# Side-chain replacements in a minibinder against arsenate reductase

The target was an arsenate reductase from Francisellaceae, a type of enzyme that reduces arsenate to arsenite.

Target sequence, which may represent a single domain: MIKVFGINNCTSVRNTLKFFEEKDKKVEYVNLRQEKPTWQEMQKIKQIGHFETIDLFNSNGKLFAEMGLKDRFDSLSEEEAFKLLVTDALLFKRPLVVDGNYARTGWNKKEYEEKWG

Starting minibinder, 93 residues: QPLLSLDELKNLISLFYTNDDAGSVYENLLDFIEDPEVQRAVEEAYKAAERFWDLRESGKASEEEIRKARELMIRKAEKVQEAAARAYERAAQ

Here is the predicted structure of the unmutated complex.
């Protein structure tokens, strides 16, 4: 089961969902404004995708900047970071895609074709 | 006040990137769309994109004219990204 975390009105999320629909892939979509992973689930996803903690954040986004995270992020433990992440959907890097032992963030047509094409 | 509809901005951004990551750039740009520098840069990029499309649709433009118009459009898109980066830095202060 492919699981896609995102926000409505996100172009990258729409592109991702359209890609899987066109490939006839069954997807569970999680709207982060309605339901967020627990911080423990984010730890598991980090392990699955071999992410650095910051890769799961929208570090180029306005909320990340306004919270002063650009300068403070390296001082946060993983637990502190993920507890913060799950407080606000706008902090998440979108989309986040989890498919068994594979996970990625963002949309890239070429890379998606290589993985699921 | 935005000068472009959401769909027009999406199409503009997709024209500036050679890969399919334009959606990610678009989403972060929207965070800063009310910044005056970003709005000016977007307007200039849009005008460059319109010129590029006009030349391609004319059927009369040389390959060099089309290439130069595309290069200008790309440079203007880089200015949009630079403006957004400065807006990010102001928000982080």
């Amino acid at each position: 089961m492919i699981k896609v975390f995102g926000i409505n009105n996100c172009t990258s999320v729409r592109n991702t969902l359209k890609f899987f629909e066109e490939k006839d892939k069954k997807v569970e979509y999680v709207n982060l404004r309605q339901e967020k992973p627990t911080w423990q689930e984010m730890q598991k996803i980090k392990q699955i995708g071999h992410f650095e903690t910051i890769d799961l954040f929208n570090s180029n986004g306005k909320l990340f900047a306004e919270m002063g995270l650009k300068d403070r992020f390296d001082s946060l433990s993983e637990e502190e970071a993920f507890k913060l992440l799950v407080t606000d959907a706008l902090l998440f890097k979108r989309p986040l895609v989890v498919d068994g032992n594979y996970a990625r963030t963002g949309w890239n047509k070429k890379e998606y074709e290589e993985k699921w094409g | 006040q935005p000068l472009l509809s959401l769909d027009e901005l999406k199409n503009l951004i997709s024209l500036f990137y050679t890969n399919d990551d334009a959606g990610s750039v678009y989403e972060n740009l929207l965070d800063f769309i009310e910044d005056p520098e970003v709005q000016r840069a977007v307007e200039e990029a849009y005008k460059a994109a319109e010129r590029f499309w006009d030349l391609r649709e004319s059927g009369k433009a040389s390959e060099e004219e089309i290439r130069k118009a595309r290069e200008l459009m790309i440079r203007k898109a880089e200015k949009v990204q630079e403006a957004a980066a400065r807006a990010y830095e102001r928000a982080a202060q």

The site spanned helices and loops in three regions of the target, around Thr11, from Asn58 to Lys70, and around Asn108. All structures and binding effects described here were computed, and none was measured. Each trial made one replacement in the binder and compared the variant with the current lead, the best design up to that point.

## Helical contacts with the target's Thr11 and Asn60

The first trial put leucine in place of Lys10, a helix 1 residue that lay against the target's Thr11 and near its similarly charged Arg14. Versus the current lead, the variant was predicted to be the weaker binder. It yielded no reliable model of the complex, so contacts could not explain why removing an apparent repulsion failed to help.

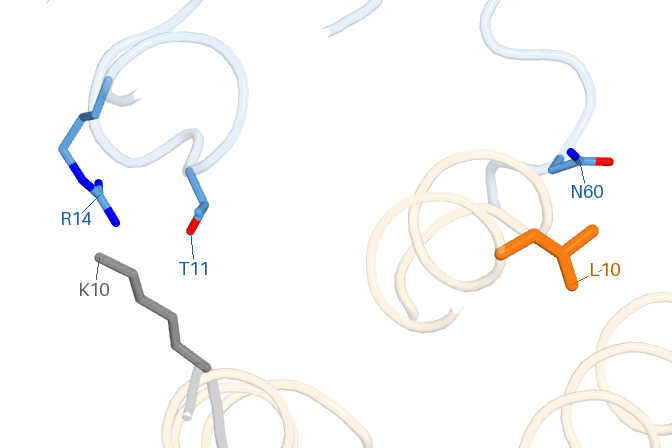
Leucine (orange) in place of the binder's Lys10 (gray), with target residues Thr11, Arg14 and Asn60 in blue. Each close-up shows one of several predicted models, with close polar atoms joined by dashes; the discussion ignores those that don't recur across predictions.

Valine was then tried in place of Asn28, which reached from helix 2 to hydrogen-bond with the target's Asn58 and touch its Asn60. Predicted affinity stood below that of the current lead. The variant's placement was uncertain, but a valine side chain cannot hydrogen-bond, which may account for the loss.

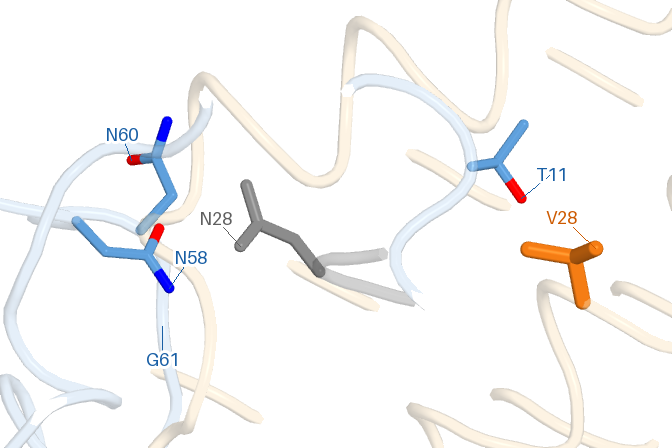
Valine in place of Asn28, with the target's Asn58 and Asn60.

Histidine in place of Tyr88 altered a helix 4 residue that hydrogen-bonded to the backbone of the target's Ser59 and rested on its Ser59, Asn60, Ala65 and Lys70. This binder was computed to be a weaker hit than the current lead. No dependable binding mode emerged; the shorter ring perhaps could not span the same surface.

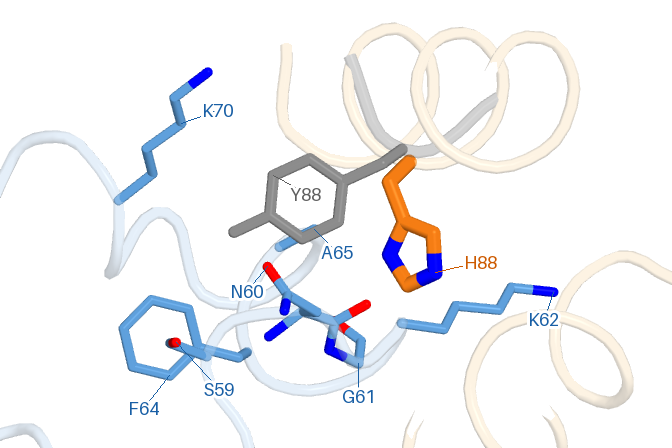
Histidine in place of Tyr88, with the target's Ser59, Asn60, Ala65 and Lys70.

## Helix 3 and the loop before helix 2

The next trial put alanine in place of Glu57, a helix 3 residue with no consistent target contact. Against the current lead, modelled binding was far stronger, and the replacement was carried forward. Ala57 only grazed the target's Lys110, but the binder shifted, bringing its Leu3 onto the target's Ala65 and Glu66 and its Leu12 onto the target's Asn60. The binder's Lys10 drew away from the target's Arg14, and the binder's Asp20 stopped packing against the target's Asn108 and Lys109. The smaller side chain probably helped by permitting this repositioning.

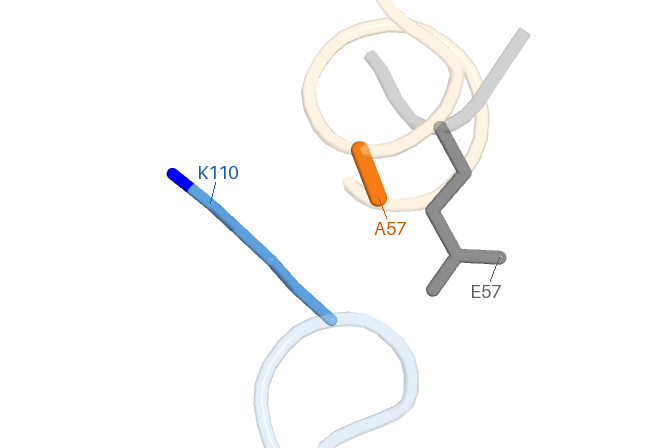
Alanine in place of Glu57, with the target's Lys110.

Methionine was tested in place of Asp21, a loop residue that hydrogen-bonded to the target's Ser12 and Trp107 backbone while leaning on that tryptophan. Versus the current lead, the variant was expected to be much the weaker binder. It could not be placed with confidence, plausibly because methionine could not reproduce the carboxylate's hydrogen bonds.

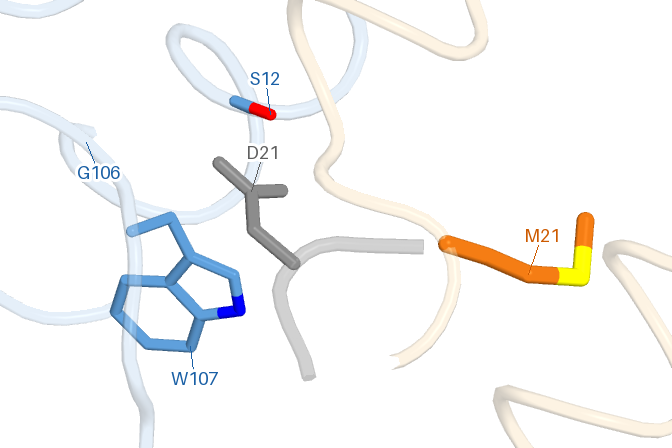
Methionine in place of Asp21, with the target's Ser12, Gly106 and Trp107.

## The target's Asn58 to Ala65 segment

Histidine in place of Asn28 changed the binder's partner for the target's Asn58 and Asn60. Predicted affinity stood far below that of the current lead. No reliable complex was obtained. Although histidine can hydrogen-bond, its ring may have had the wrong size or geometry here.

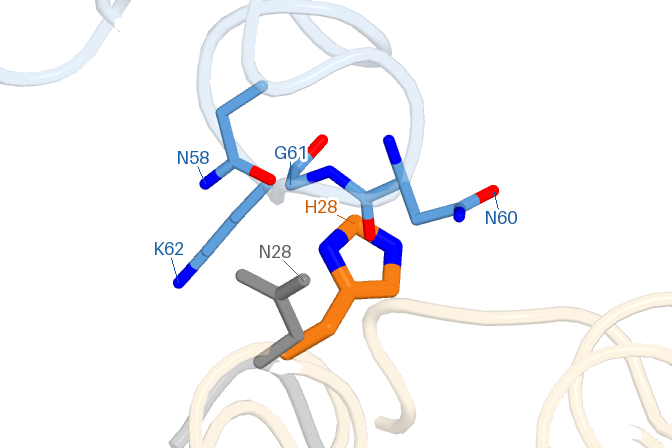
Histidine in place of Asn28, with the target's Asn58, Asn60, Gly61 and Lys62.

Threonine was put in place of Phe32, whose ring extended from helix 2 over the target's Gly61, Lys62 and Ala65. The resulting binder was a far weaker predicted hit than the current lead. Its position was unresolved, and a small polar side chain presumably left much of that surface uncovered.

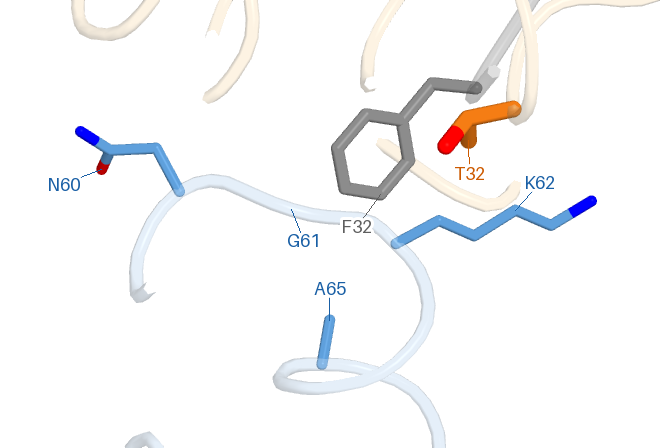
Threonine in place of Phe32, with the target's Gly61, Lys62 and Ala65.

Glutamate followed, in place of Leu12, the helix 1 residue resting on the target's Asn60. Compared with the current lead, computed binding was far weaker. The model gave no trustworthy arrangement, possibly reflecting the cost of partly burying a charge.

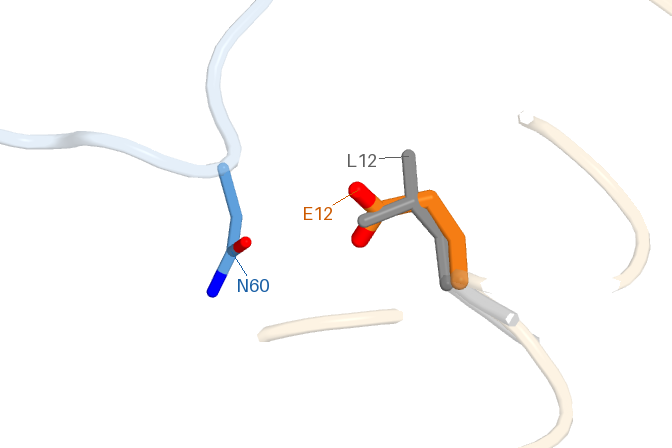
Glutamate in place of Leu12, with the target's Asn60.

## The Thr11 contact and the binder's loops

Aspartate in place of Glu27 shortened a helix 2 side chain that touched the target's Cys10 and Thr11 and hydrogen-bonded to both the backbone and side chain of that threonine. Versus the current lead, the variant was predicted to be by far the stronger binder, and it became the new lead. Asp27 kept the same contacts, while the binder's Asp54 gained a salt bridge to the target's Lys109 and the binder's Ala57 settled against the target's Lys110. Making the same bonds with a shorter reach may have drawn the proteins closer.

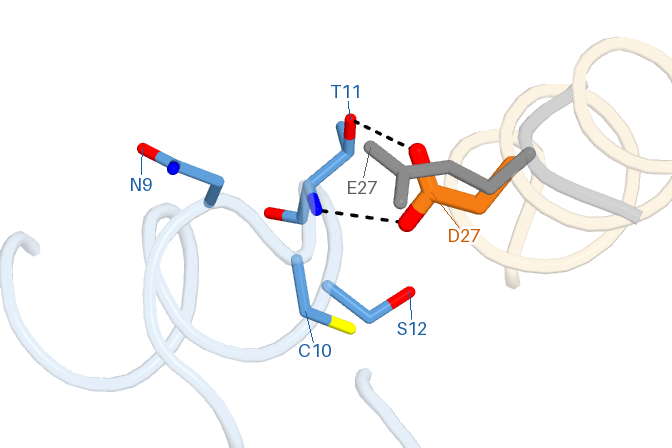
Aspartate in place of Glu27, with the target's Cys10, Thr11 and Ser12.

Asparagine was tried in place of Leu3, which lay in the N-terminal loop against the target's Ala65 and Glu66. Modelled affinity stood far below that of the current lead. Asn3 made no lasting contact. The binder's Leu15 now met the target's Asn60, but the binder's Phe32 left the target's Ala65 and the binder's Asp54 lost its salt bridge. Leucine's nonpolar contact therefore seemed to steady the wider interface.

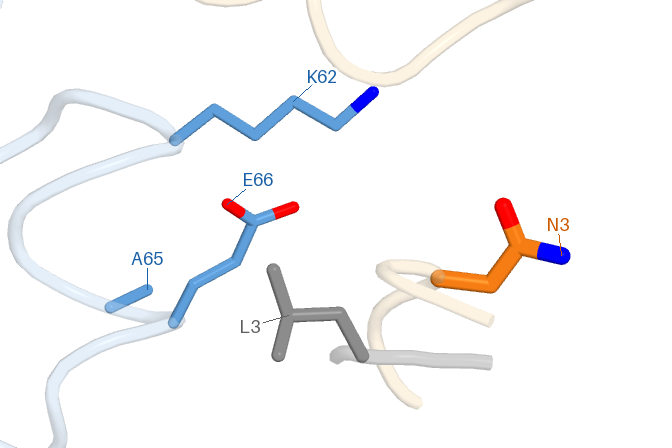
Asparagine in place of Leu3, with the target's Lys62, Ala65 and Glu66.

Proline was put in place of Asp20, a loop residue hydrogen-bonded to the target's Asn108. This binder was a stronger predicted hit than the current lead, and the replacement was retained. Pro20 packed against the same asparagine without the hydrogen bond, and its ring may have stiffened the loop in a suitable shape.

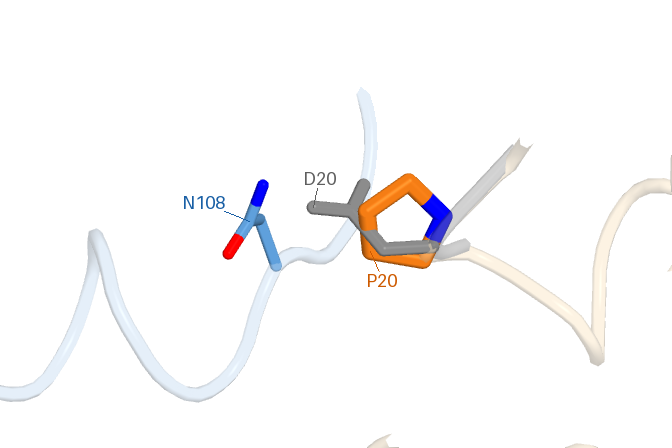
Proline in place of Asp20, with the target's Asn108.

## Around the target's Asn60 and Trp107

Leucine in place of Phe32 exchanged the ring covering the target's Gly61, Lys62 and Ala65 for an aliphatic group. Against the current lead, predicted binding was far weaker. No convincing complex formed in the model, suggesting that hydrophobicity without a broad, flat ring was insufficient.

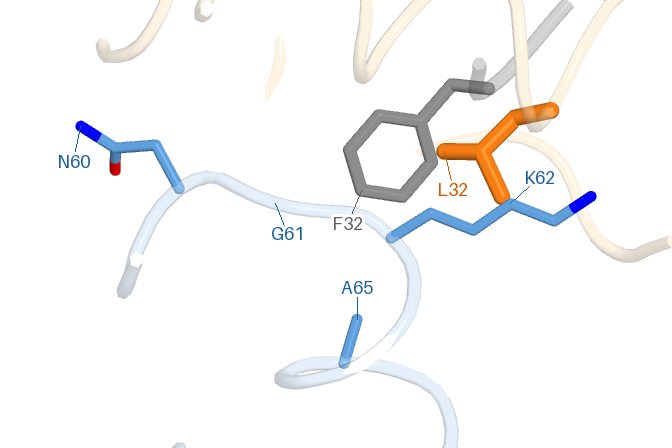
Leucine in place of Phe32, with the target's Gly61, Lys62 and Ala65.

Histidine was tested in place of Leu12, which still touched the target's Asn60. Versus the current lead, the variant was expected to be a much weaker binder. Its placement was uncertain, as with glutamate, and both results pointed to a preference for a nonpolar side chain.

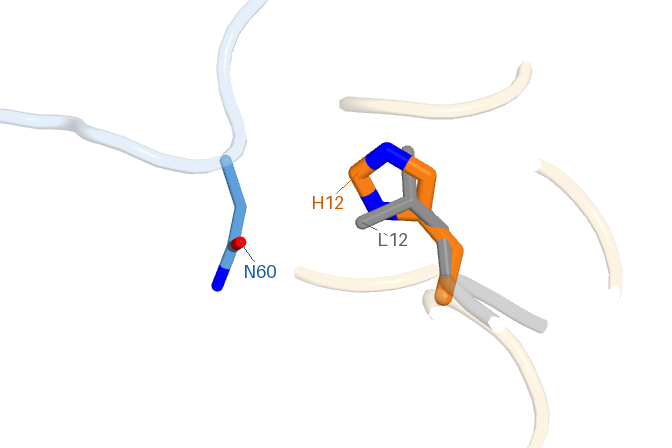
Histidine in place of Leu12, with the target's Asn60.

Asparagine in place of Asp21 neutralized the residue bonded to the target's Ser12 and Trp107 backbone. Computed affinity stood far below that of the current lead. There was no reliable structure to inspect, but since asparagine is nearly the same size, the charge or the pair of acceptor oxygens probably mattered.

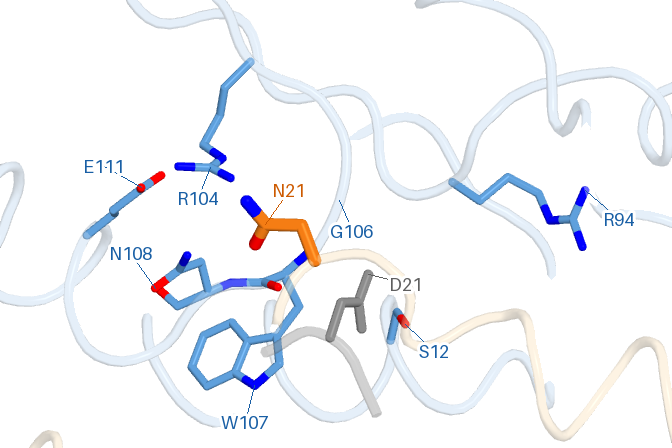
Asparagine in place of Asp21, with the target's Ser12, Arg94 and Trp107.

## Helices 4 and 2

Leucine was put in place of Val80, a helix 4 residue without persistent target contact. The binder was predicted to be a hit comparable to the current lead, which stayed unchanged. Leu80 also remained clear of the target, the likely reason it made little difference.

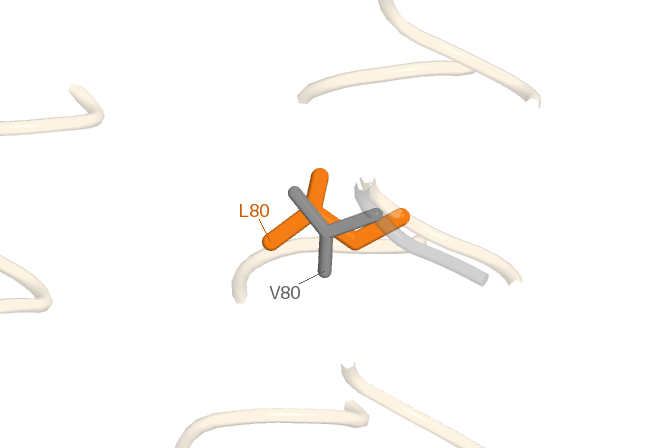
Leucine in place of Val80, with no target residue near enough to be drawn.

Leucine in place of Asn28 removed the amide that bonded to the target's Asn58 and lay on its Asn60. Relative to the current lead, modelled binding was weaker. Leu28 preserved the packing but not the bond, and the binder's Asp31 lost a backbone hydrogen bond with the target's Lys62. Taken with valine and histidine, this suggested that the position needed a precisely placed amide.

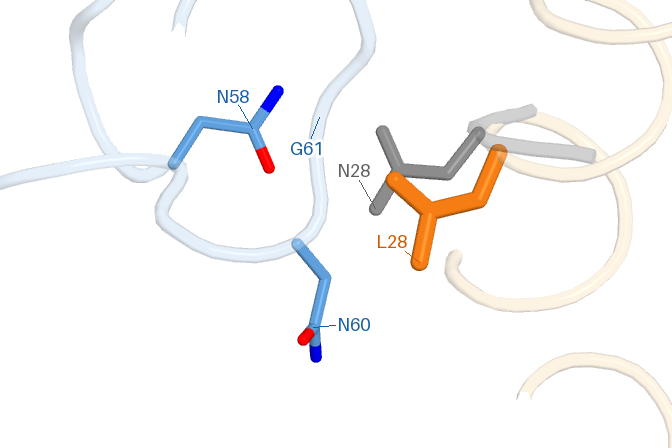
Leucine in place of Asn28, with the target's Asn58, Asn60 and Gly61.

Histidine was tried in place of Phe32, over the target's Gly61, Lys62 and Ala65. Versus the current lead, the variant was predicted to be much the weaker binder. His32 touched only the lysine, and the binder shifted. Its Leu4 and Glu8 met that lysine through packing and a salt bridge, respectively, and its Asp27 touched the target's Cys10, but its Leu3 and Leu12 contacts were lost. A smaller, polar ring apparently could not stand in for phenylalanine.

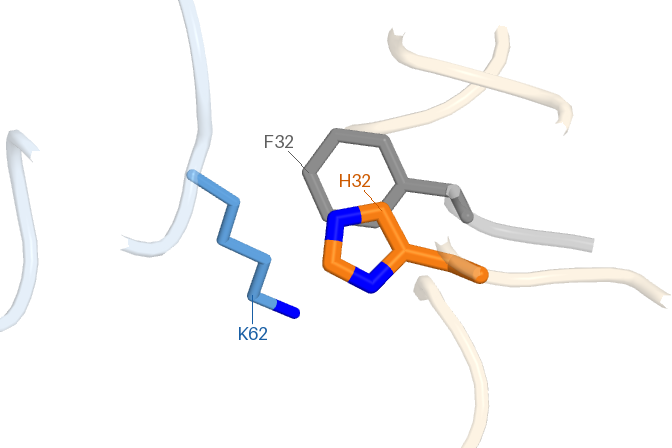
Histidine in place of Phe32, with the target's Lys62.

## The interface as a whole

The best design combined alanine in place of Glu57, aspartate in place of Glu27 and proline in place of Asp20. It was predicted to bind far better than the start, with a confidently modelled interface.

Final sequence: QPLLSLDELKNLISLFYTNPDAGSVYDNLLDFIEDPEVQRAVEEAYKAAERFWDLRASGKASEEEIRKARELMIRKAEKVQEAAARAYERAAQ

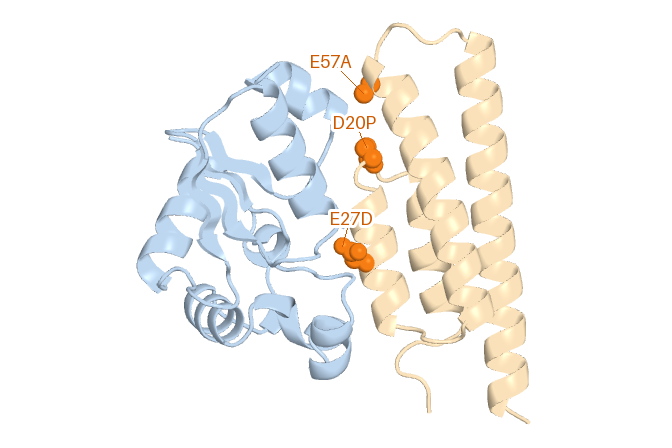
The final complex, with the target pale blue, the binder pale orange and side chains that differ from the start as orange spheres.

The predictions favored short polar side chains at three binder positions: Asp21 for the target's Ser12 and Trp107, Asp27 for its Thr11, and Asn28 for its Asn58. They also favored nonpolar cover of the target's Asn60 to Glu66 stretch by the binder's Leu3, Leu12 and Phe32. Facing the target's Asn108 to Lys110, the preferred binder had a rigid Pro20 and a small Ala57, accompanied by a salt bridge from Asp54, a position never itself varied. The binder's Lys10 and Tyr88 each outranked one alternative in the starting design, although neither contacted the target steadily in the final model. The predictions argued against polar replacements for the two leucines, smaller side chains at position 32, and giving up the carboxylate at 21 or the amide at 28.